# Editing a nanobody against a DUF1488 domain-containing protein

The target is a DUF1488 domain-containing protein from Shewanella sp. SNU WT4.

Target sequence: MAQANARYRACINSAKAAIGASMNQAIIFTDLQQWQAQLQVMVLPVQINGTTLDCHIGLGYLLAGQAMTQDVELINAAFDAKRFDIEDELEQIIEALGGEIDAPICLE

Starting nanobody, numbered sequentially along the chain: EVQLVESGGGLVQAGESLRLSCAASGSISNIRSMGWYRQPPGKQREGVAAITSYDREIYAESVKGRFAISKANAKNTVYLQMNSLRPEDTAVYYCKVLTRSADYWGQGTQVTVSS

A model of the two together, with the target as the first chain:
Amino acid sequence: MAQANARYRACINSAKAAIGASMNQAIIFTDLQQWQAQLQVMVLPVQINGTTLDCHIGLGYLLAGQAMTQDVELINAAFDAKRFDIEDELEQIIEALGGEIDAPICLE
Amino acid sequence: EVQLVESGGGLVQAGESLRLSCAASGSISNIRSMGWYRQPPGKQREGVAAITSYDREIYAESVKGRFAISKANAKNTVYLQMNSLRPEDTAVYYCKVLTRSADYWGQGTQVTVSS
């Protein structure tokens, strides 16, 4: 519930059910994240079974417990500080979806 | 040995509600997510809802707004509240628990929604 309360609701948290399989997912997190000021998200490309999916990490998630800023250096530092937790949460979501994912995964 | 036991299925009329429960027995650790899948007659199994260890809820589009997933961590139990049921929701519903090392499936519970 708390993650759905972001001031900007541009992220879509959608489930797409896997067809017929509990699959071993080959998930590769990239270092190619980019801040997207128009969307107010860090975009992190993630490779899932050889296909790239963009994940969106909301500014509210990144700066939780910190002063709000639009300074890209501080936003990047917040991402780096939370990278392990971000990747773990994204991995759990991807595992739970289990199959083709046709929309960005969002953390807010 | 880990076993998942679903309960709460049955026959209901369209518009009614059911609540499914799935309890994990045995020693289970490192749960990453718990969820529900269903297999409608003559169709492939499809995901319905899941909840992660970060309490993020994930729903299939066809059930958003009608179904609600929840869990009781102390009991290793996941629930599915199914409201405003439709004949298209008729299926065998399976519980799934995903851990760091393995995924576990229940045996399924039949839900039948008559018009």
């Amino acid at each position: 519930m708390a993650q759905a309360n972001a001031r900007y609701r541009a992220c879509i948290n959608s489930a797409k059910a896997a067809i017929g399989a509990s699959m071993n997912q080959a998930i590769i997190f990239t270092d190619l994240q980019q801040w997207q000021a128009q969307l107010q998200v860090m975009v992190l490309p993630v490779q899932i079974n050889g296909t790239t999916l963009d994940c969106h990490i909301g500014l509210g998630y990144l700066l939780a417990g910190q002063a709000m800023t639009q300074d890209v250096e501080l936003i990047n530092a917040a991402f780096d500080a939370k990278r392990f937790d971000i990747e773990d949460e994204l991995e759990q979501i991807i595992e739970a979806l289990g199959g083709e994912i046709d929309a960005p995964i969002c953390l807010e | 040995e880990v076993q998942l036991v679903e309960s709460g299925g049955g026959l209901v009329q369209a518009g009614e509600s059911l609540r499914l429960s799935c309890a994990a027995s045995g020693s289970i650790s490192n749960i990453r997510s718990m969820g529900w899948y269903r297999q409608p007659p003559g169709k492939q199994r499809e995901g319905v809802a899941a909840i992660t260890s970060y309490d993020r809820e994930i729903y299939a589009e066809s059930v958003k707004g009608r179904f609600a997933i929840s869990k009781a961590n102390a009991k290793n139990t996941v629930y599915l509240q199914m409201n405003s049921l439709r004949p298209e929701d008729t299926a065998v519903y399976y519980c799934k628990v995903l851990t760091r090392s393995a995924d576990y499936w229940g045996q399924g519970t039949q839900v039948t929604v008559s018009s």

Every structure and binding outcome here is computed, not measured.

1. Problem: What does Y54W, in the binder's CDR2 loop, do? Solution: Computed binding stays about level, and the starting design remains the incumbent, the design each new candidate is built on. Like tyrosine, tryptophan hydrogen-bonds to target D88 and rests against E89 and Q92, while its other packing moves from D88 to D85. The pose shifts, with binder R56 gaining packing against target E89 and binder E61 losing its hydrogen bond to target S14. A larger ring that can still donate a hydrogen bond seems acceptable.

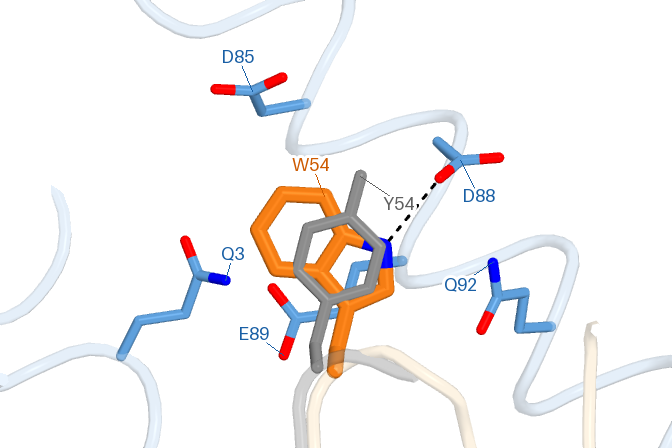
Y54W near target D85, D88, E89 and Q92, with the old side chain gray, the new one orange and target residues blue. In every panel, a dashed line is a polar contact in that particular model; a bond that most other predictions lack is treated as absent in the text.

2. Problem: How does T52S, also in CDR2, fare? Solution: The candidate is far less likely to bind, by the model, and is dropped. Threonine lies against Q92 on a target helix, whereas the serine version cannot be placed reliably. Serine keeps the hydroxyl and lacks only a methyl group, which suggests that threonine's branched shape supports the packing or the loop's conformation.

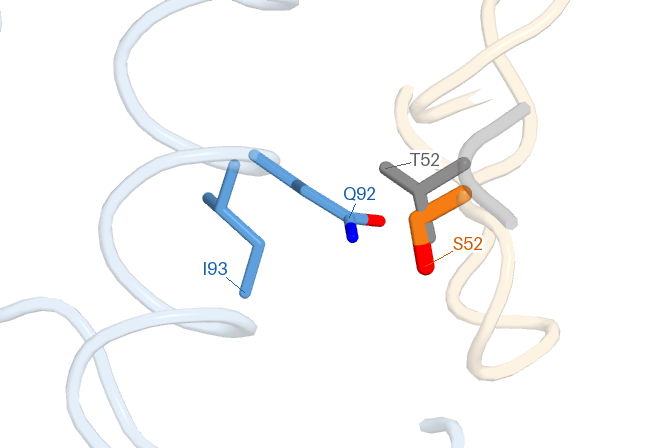
T52S beside target Q92 and I93.

3. Problem: What follows from Y54F/L98K, in CDR2 and CDR3? Solution: Computed binding goes down, so neither edit is kept. Lacking the hydroxyl, F54 loses the hydrogen bond to target D88 and packs against D85 and E89, leaving Q92. Binder L98 leans on target E95, but lysine only grazes E91, and binder R32 also stops packing against E95. Either edit could be responsible.

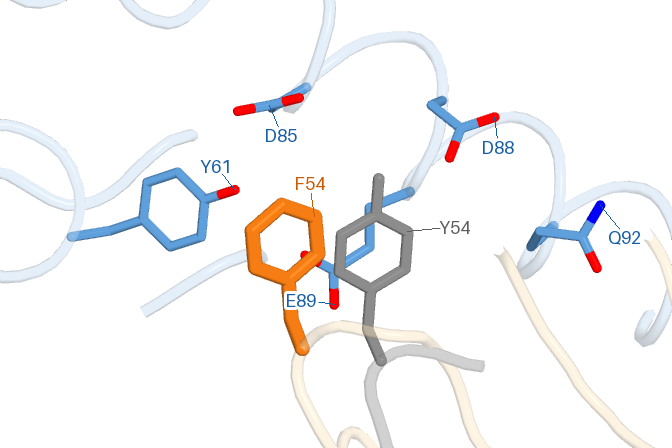
Y54F among target D85, D88, E89 and Q92.

4. Problem: What does L98I do in CDR3? Solution: Computed binding goes up, and this candidate becomes the incumbent. Leucine and isoleucine both sit against target E95, so the contacts alone do not explain the gain. Glutamate has a nonpolar stretch below its charged tip, and isoleucine, which branches nearer the backbone, may fit against it more closely.

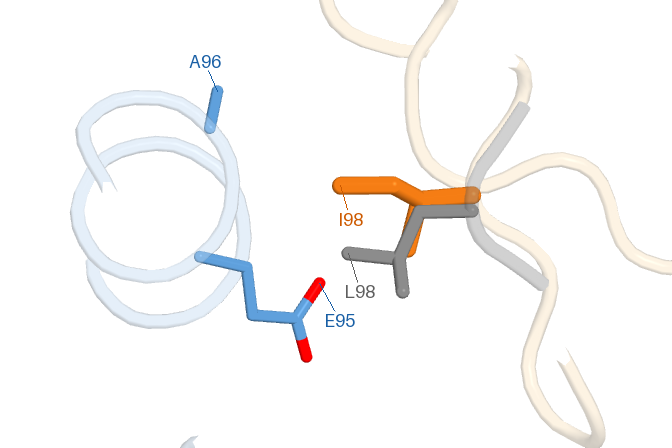
L98I next to target E95 and A96.

5. Problem: How does Y59D, in CDR2, compare with the incumbent? Solution: The model finds it about as likely to bind, and the edit is not adopted. The backbone hydrogen bond between binder Y59 and target A15 disappears, and aspartate makes no lasting contact, while binder R56 picks up packing against target Y8. That backbone bond appears dispensable.

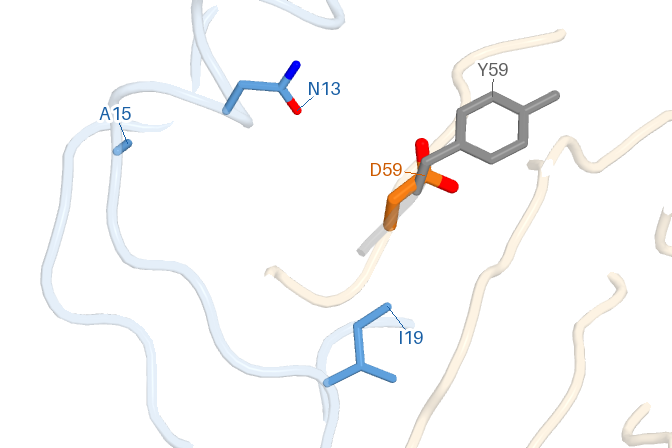
Y59D with target N13, A15 and I19.

6. Problem: What happens with T52E in CDR2? Solution: Computed binding falls sharply, and threonine stays. Its packing against target Q92 gives way to a complex too uncertain to interpret. Glutamate is longer and brings negative charge toward an acidic helix, but since serine also fares badly, the shared cause may be the loss of threonine's compact, branched shape.

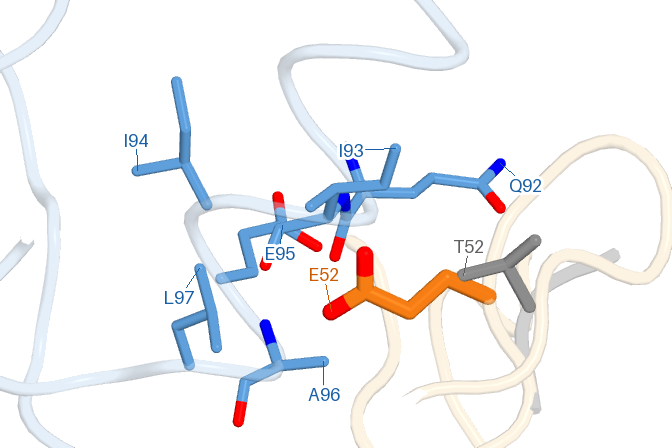
T52E laid onto the earlier design's pose, beside target Q92 through L97.

7. Problem: What is the effect of R32K/I58W, in CDR1 and CDR2? Solution: By the model, binding becomes far less likely, and both edits are discarded. Binder R32 forms salt bridges with target D88, E91 and E95; lysine keeps those to E91 and E95 and the packing against Q92, but loses the D88 bridge and the E95 packing. Binder R100 now pairs with target D88. At binder position 58, isoleucine touches target A15 and I93, while tryptophan spreads over I12, N13, I93 and L97. Losing arginine's broad charged group or adding a bulky ring could each be costly, and this candidate cannot separate them.

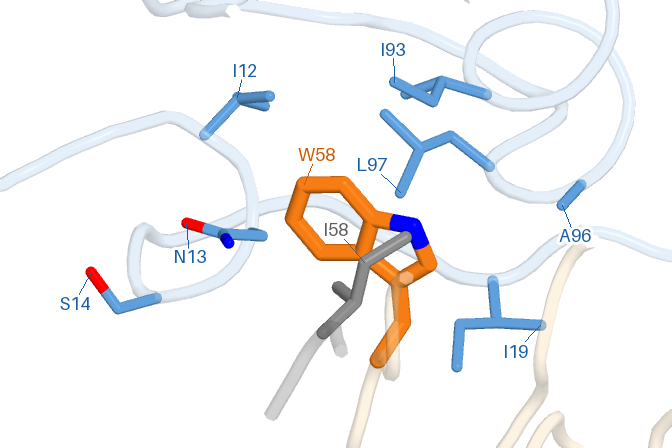
I58W among target I12, N13, I93 and L97.

8. Problem: Where does S33N/K96D, in CDR1 and CDR3, leave the design? Solution: Computed binding drops steeply, and the incumbent stands. Beforehand, binder S33 only brushes target A96, and binder K96 only brushes target G20; afterward, no dependable pose emerges. Such faint contacts do not explain the loss. Crowding at position 33 or a charge reversal near an acidic target might, but neither edit is tested alone.

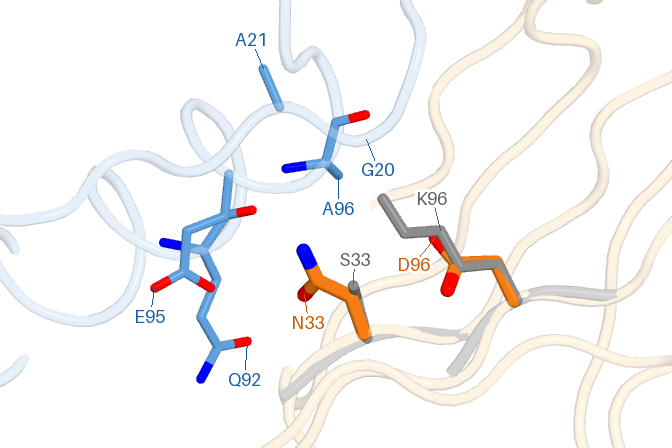
S33N/K96D laid onto the earlier design's pose, near target G20, A21, Q92, E95 and A96.

9. Problem: What comes of I98V in CDR3? Solution: This candidate is less likely to bind, by the model, so isoleucine is retained. Isoleucine packs against target E95, but valine, one carbon smaller, hardly reaches it, and the pose shifts. Both branch next to the backbone, so branching alone seems insufficient without the length to meet the helix.

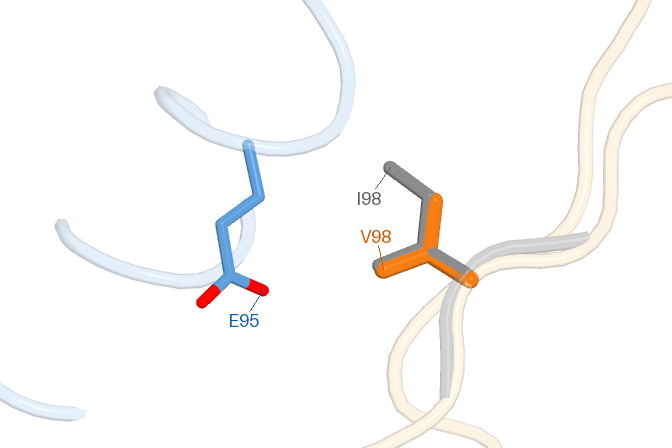
I98V and target E95, with the old binder laid onto the new pose.

10. Problem: How does the design respond to Y54M in CDR2? Solution: Computed binding goes down, and tyrosine stays. Methionine still lies against target D88 and E89, but gives up the hydrogen bond to D88 and the packing against Q92. Tryptophan keeps both and holds level, which points to a preference for a ring bearing a hydrogen-bond donor.

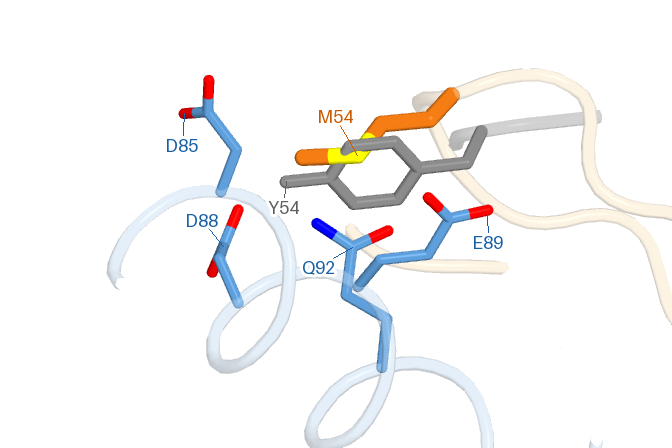
Y54M beside target D85, D88, E89 and Q92.

11. Problem: What does the CDR2 pair R56N/Y59T do? Solution: The candidate is more likely to bind, by the model, and becomes the incumbent, with L98I still in place. Binder R56 forms a salt bridge with target E89 and packs against I93 and L107; asparagine instead hydrogen-bonds to E89 and nestles against A10, E89 and I93. Binder T59 loses the backbone bond to target A15 and just skims I19. The pose shifts, and binder framework residue Y37 moves its hydrogen bond from the backbone of target A96 to that of G20. A shorter polar residue at 56 may let the loop settle better, though this pair alone cannot assign credit.

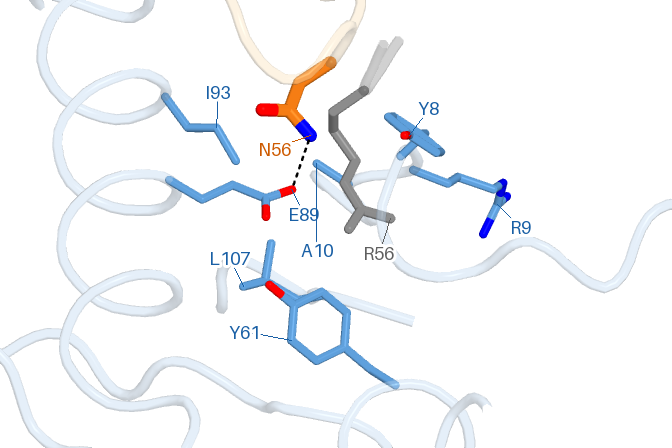
R56N among target A10, E89, I93 and L107.

12. Problem: What happens when T59Y restores the original CDR2 tyrosine? Solution: Computed binding is essentially unchanged, and the incumbent keeps T59. A glancing contact with target I19 is exchanged for equally light ones with N13, S14 and A15. Because N56 does about as well with either residue at binder position 59, R56N is the likely source of the preceding gain.

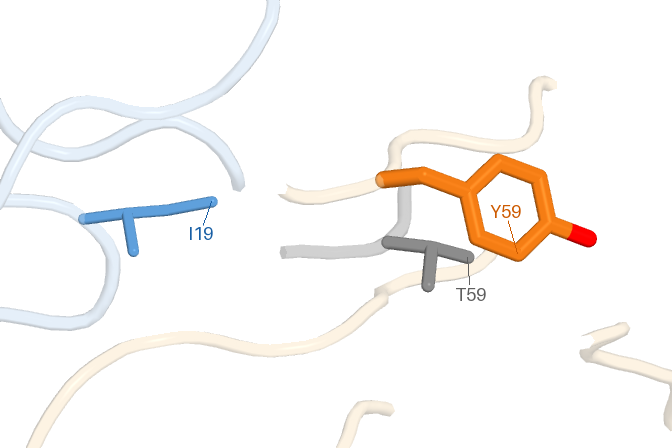
T59Y with target I19.

13. Problem: How does S33R/D103M, in CDR1 and CDR3, turn out? Solution: The model makes binding far less likely, and the pair is set aside. In the incumbent, binder S33 scarcely meets target A96 and binder D103 has no stable partner; the edited binder has no trustworthy placement. Both candidates that enlarge residue 33 fare badly, hinting at limited room, but each carries another edit that could be to blame.

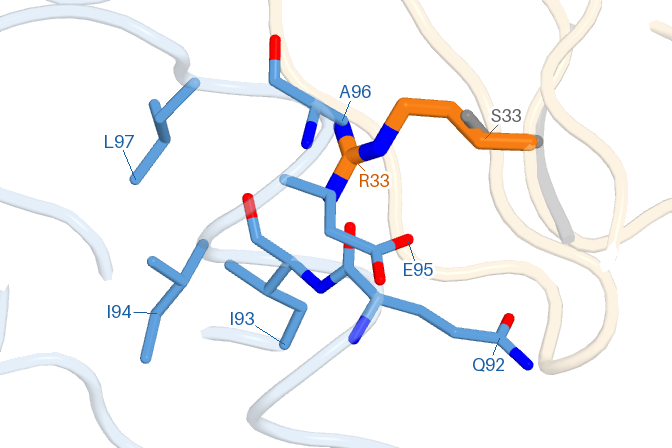
S33R laid onto the earlier design's pose, alongside target Q92 through L97.

14. Problem: What is the result of D55S in CDR2? Solution: Computed binding holds about steady, and the edit is not carried forward. Neither aspartate nor serine keeps up a contact with the target, which may explain the tolerance. The pose does shift, bringing binder R45 against target I19 and breaking the bond from binder Y37 to the backbone of target G20.

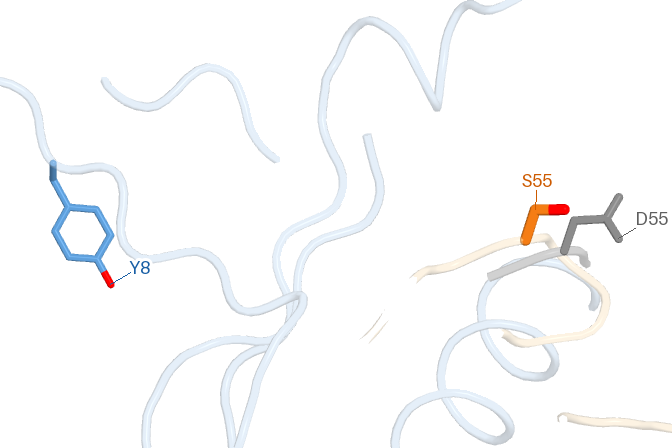
D55S with target Y8.

15. Problem: What do the adjacent CDR2 edits S53D/Y54K do? Solution: Computed binding goes far down, and neither is kept. Binder S53 hydrogen-bonds to target Q92 through both backbone and side chain, while binder Y54 bonds to target D88 and covers D88, E89 and Q92. With both replaced, the model settles on no convincing arrangement. Lysine might seem suited to this acidic patch, but it removes the ring, and aspartate adds a potentially repelling charge. Their separate effects are unknown.

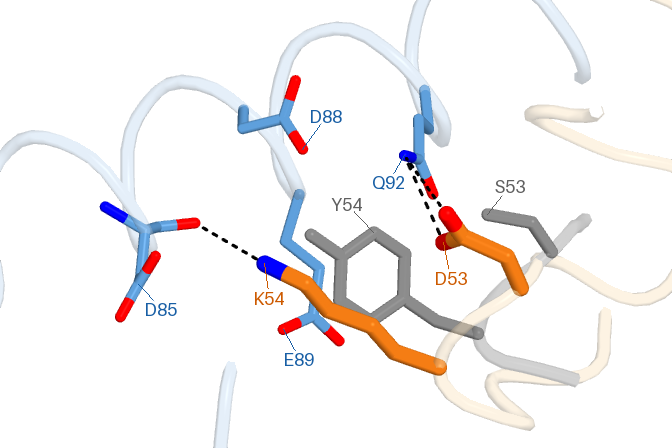
S53D/Y54K near target D85, D88, E89 and Q92.

16. Problem: How does K96R, in CDR3, fare? Solution: Binding is about as likely as before, by the model, so the incumbent is unchanged. Lysine lightly touches target S22, and arginine adds only marginal contact with target E95 and A96. As the pose shifts, binder Y37 returns its hydrogen bond from the backbone of target G20 to that of A96. Either positive residue seems acceptable at this edge of the interface.

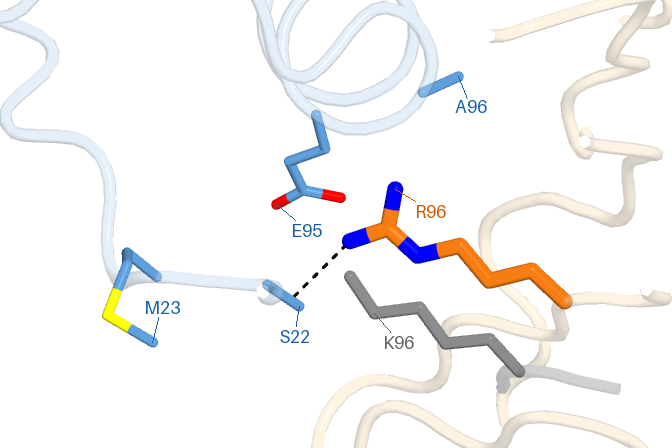
K96R near target S22, M23, E95 and A96.

17. Problem: What follows from Y54D in CDR2? Solution: Computed binding falls a long way, and the edit is rejected. Tyrosine's hydrogen bond to target D88 and its packing along the helix give way to an unreliable pose. Aspartate has neither ring nor donor, and its charge is probably repelled by target D85, D88 and E89.

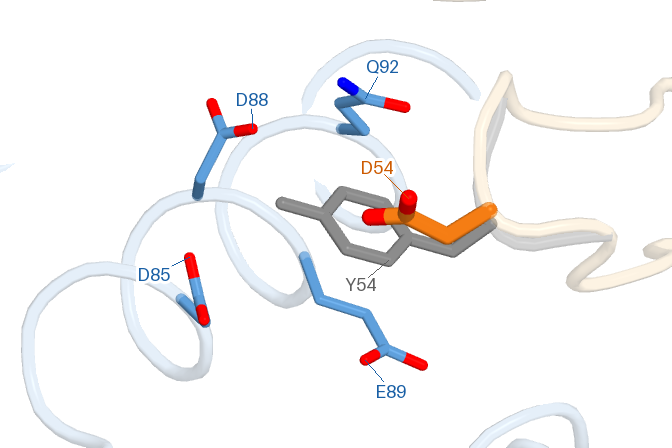
Y54D laid onto the earlier design's pose, facing target D85, D88, E89 and Q92.

The best design overall carries R56N/Y59T/L98I. By the model, it is far more likely to bind than the starting nanobody, and its interface is predicted with moderate confidence.

Final sequence: EVQLVESGGGLVQAGESLRLSCAASGSISNIRSMGWYRQPPGKQREGVAAITSYDNEITAESVKGRFAISKANAKNTVYLQMNSLRPEDTAVYYCKVITRSADYWGQGTQVTVSS

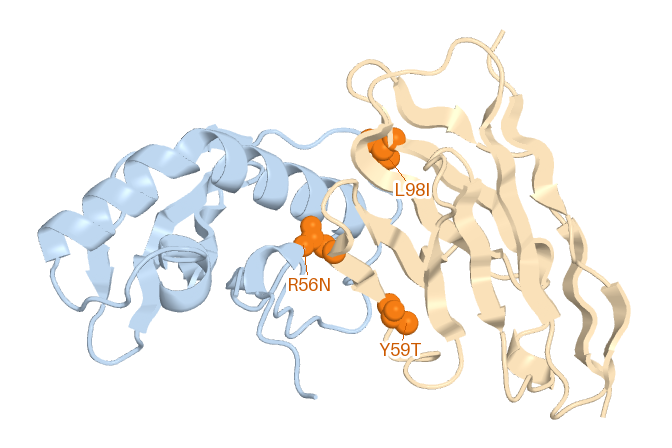
The whole final complex, with the target pale blue, the binder pale orange and the side chains of R56N/Y59T/L98I as orange spheres.

The predictions favor a binder that fits closely along the target's acidic helix, from D88 to L97. Binder R32 bridges target D88, E91 and E95, while binder T52 packs against target Q92 and I93 and binder S53 hydrogen-bonds to Q92. Binder position 54 does best with an aromatic hydrogen-bond donor, position 56 with a compact polar asparagine facing target E89, and position 98 with isoleucine against target E95. Alongside these, binder I58 meets a hydrophobic patch of target I12, I19, I93 and L97, and binder framework residues Y37 and G47 hold the target loop at I19 and G20.

Binder positions 55 and 59 tolerate the replacements tried, and 96 accepts lysine or arginine. The predictions argue against serine or glutamate at 52, methionine or aspartate at 54, and valine at 98. They also disfavor Y54F/L98K, R32K/I58W, S33N/K96D, S33R/D103M and S53D/Y54K, although these warnings apply to the pairs and cannot be pinned on single edits.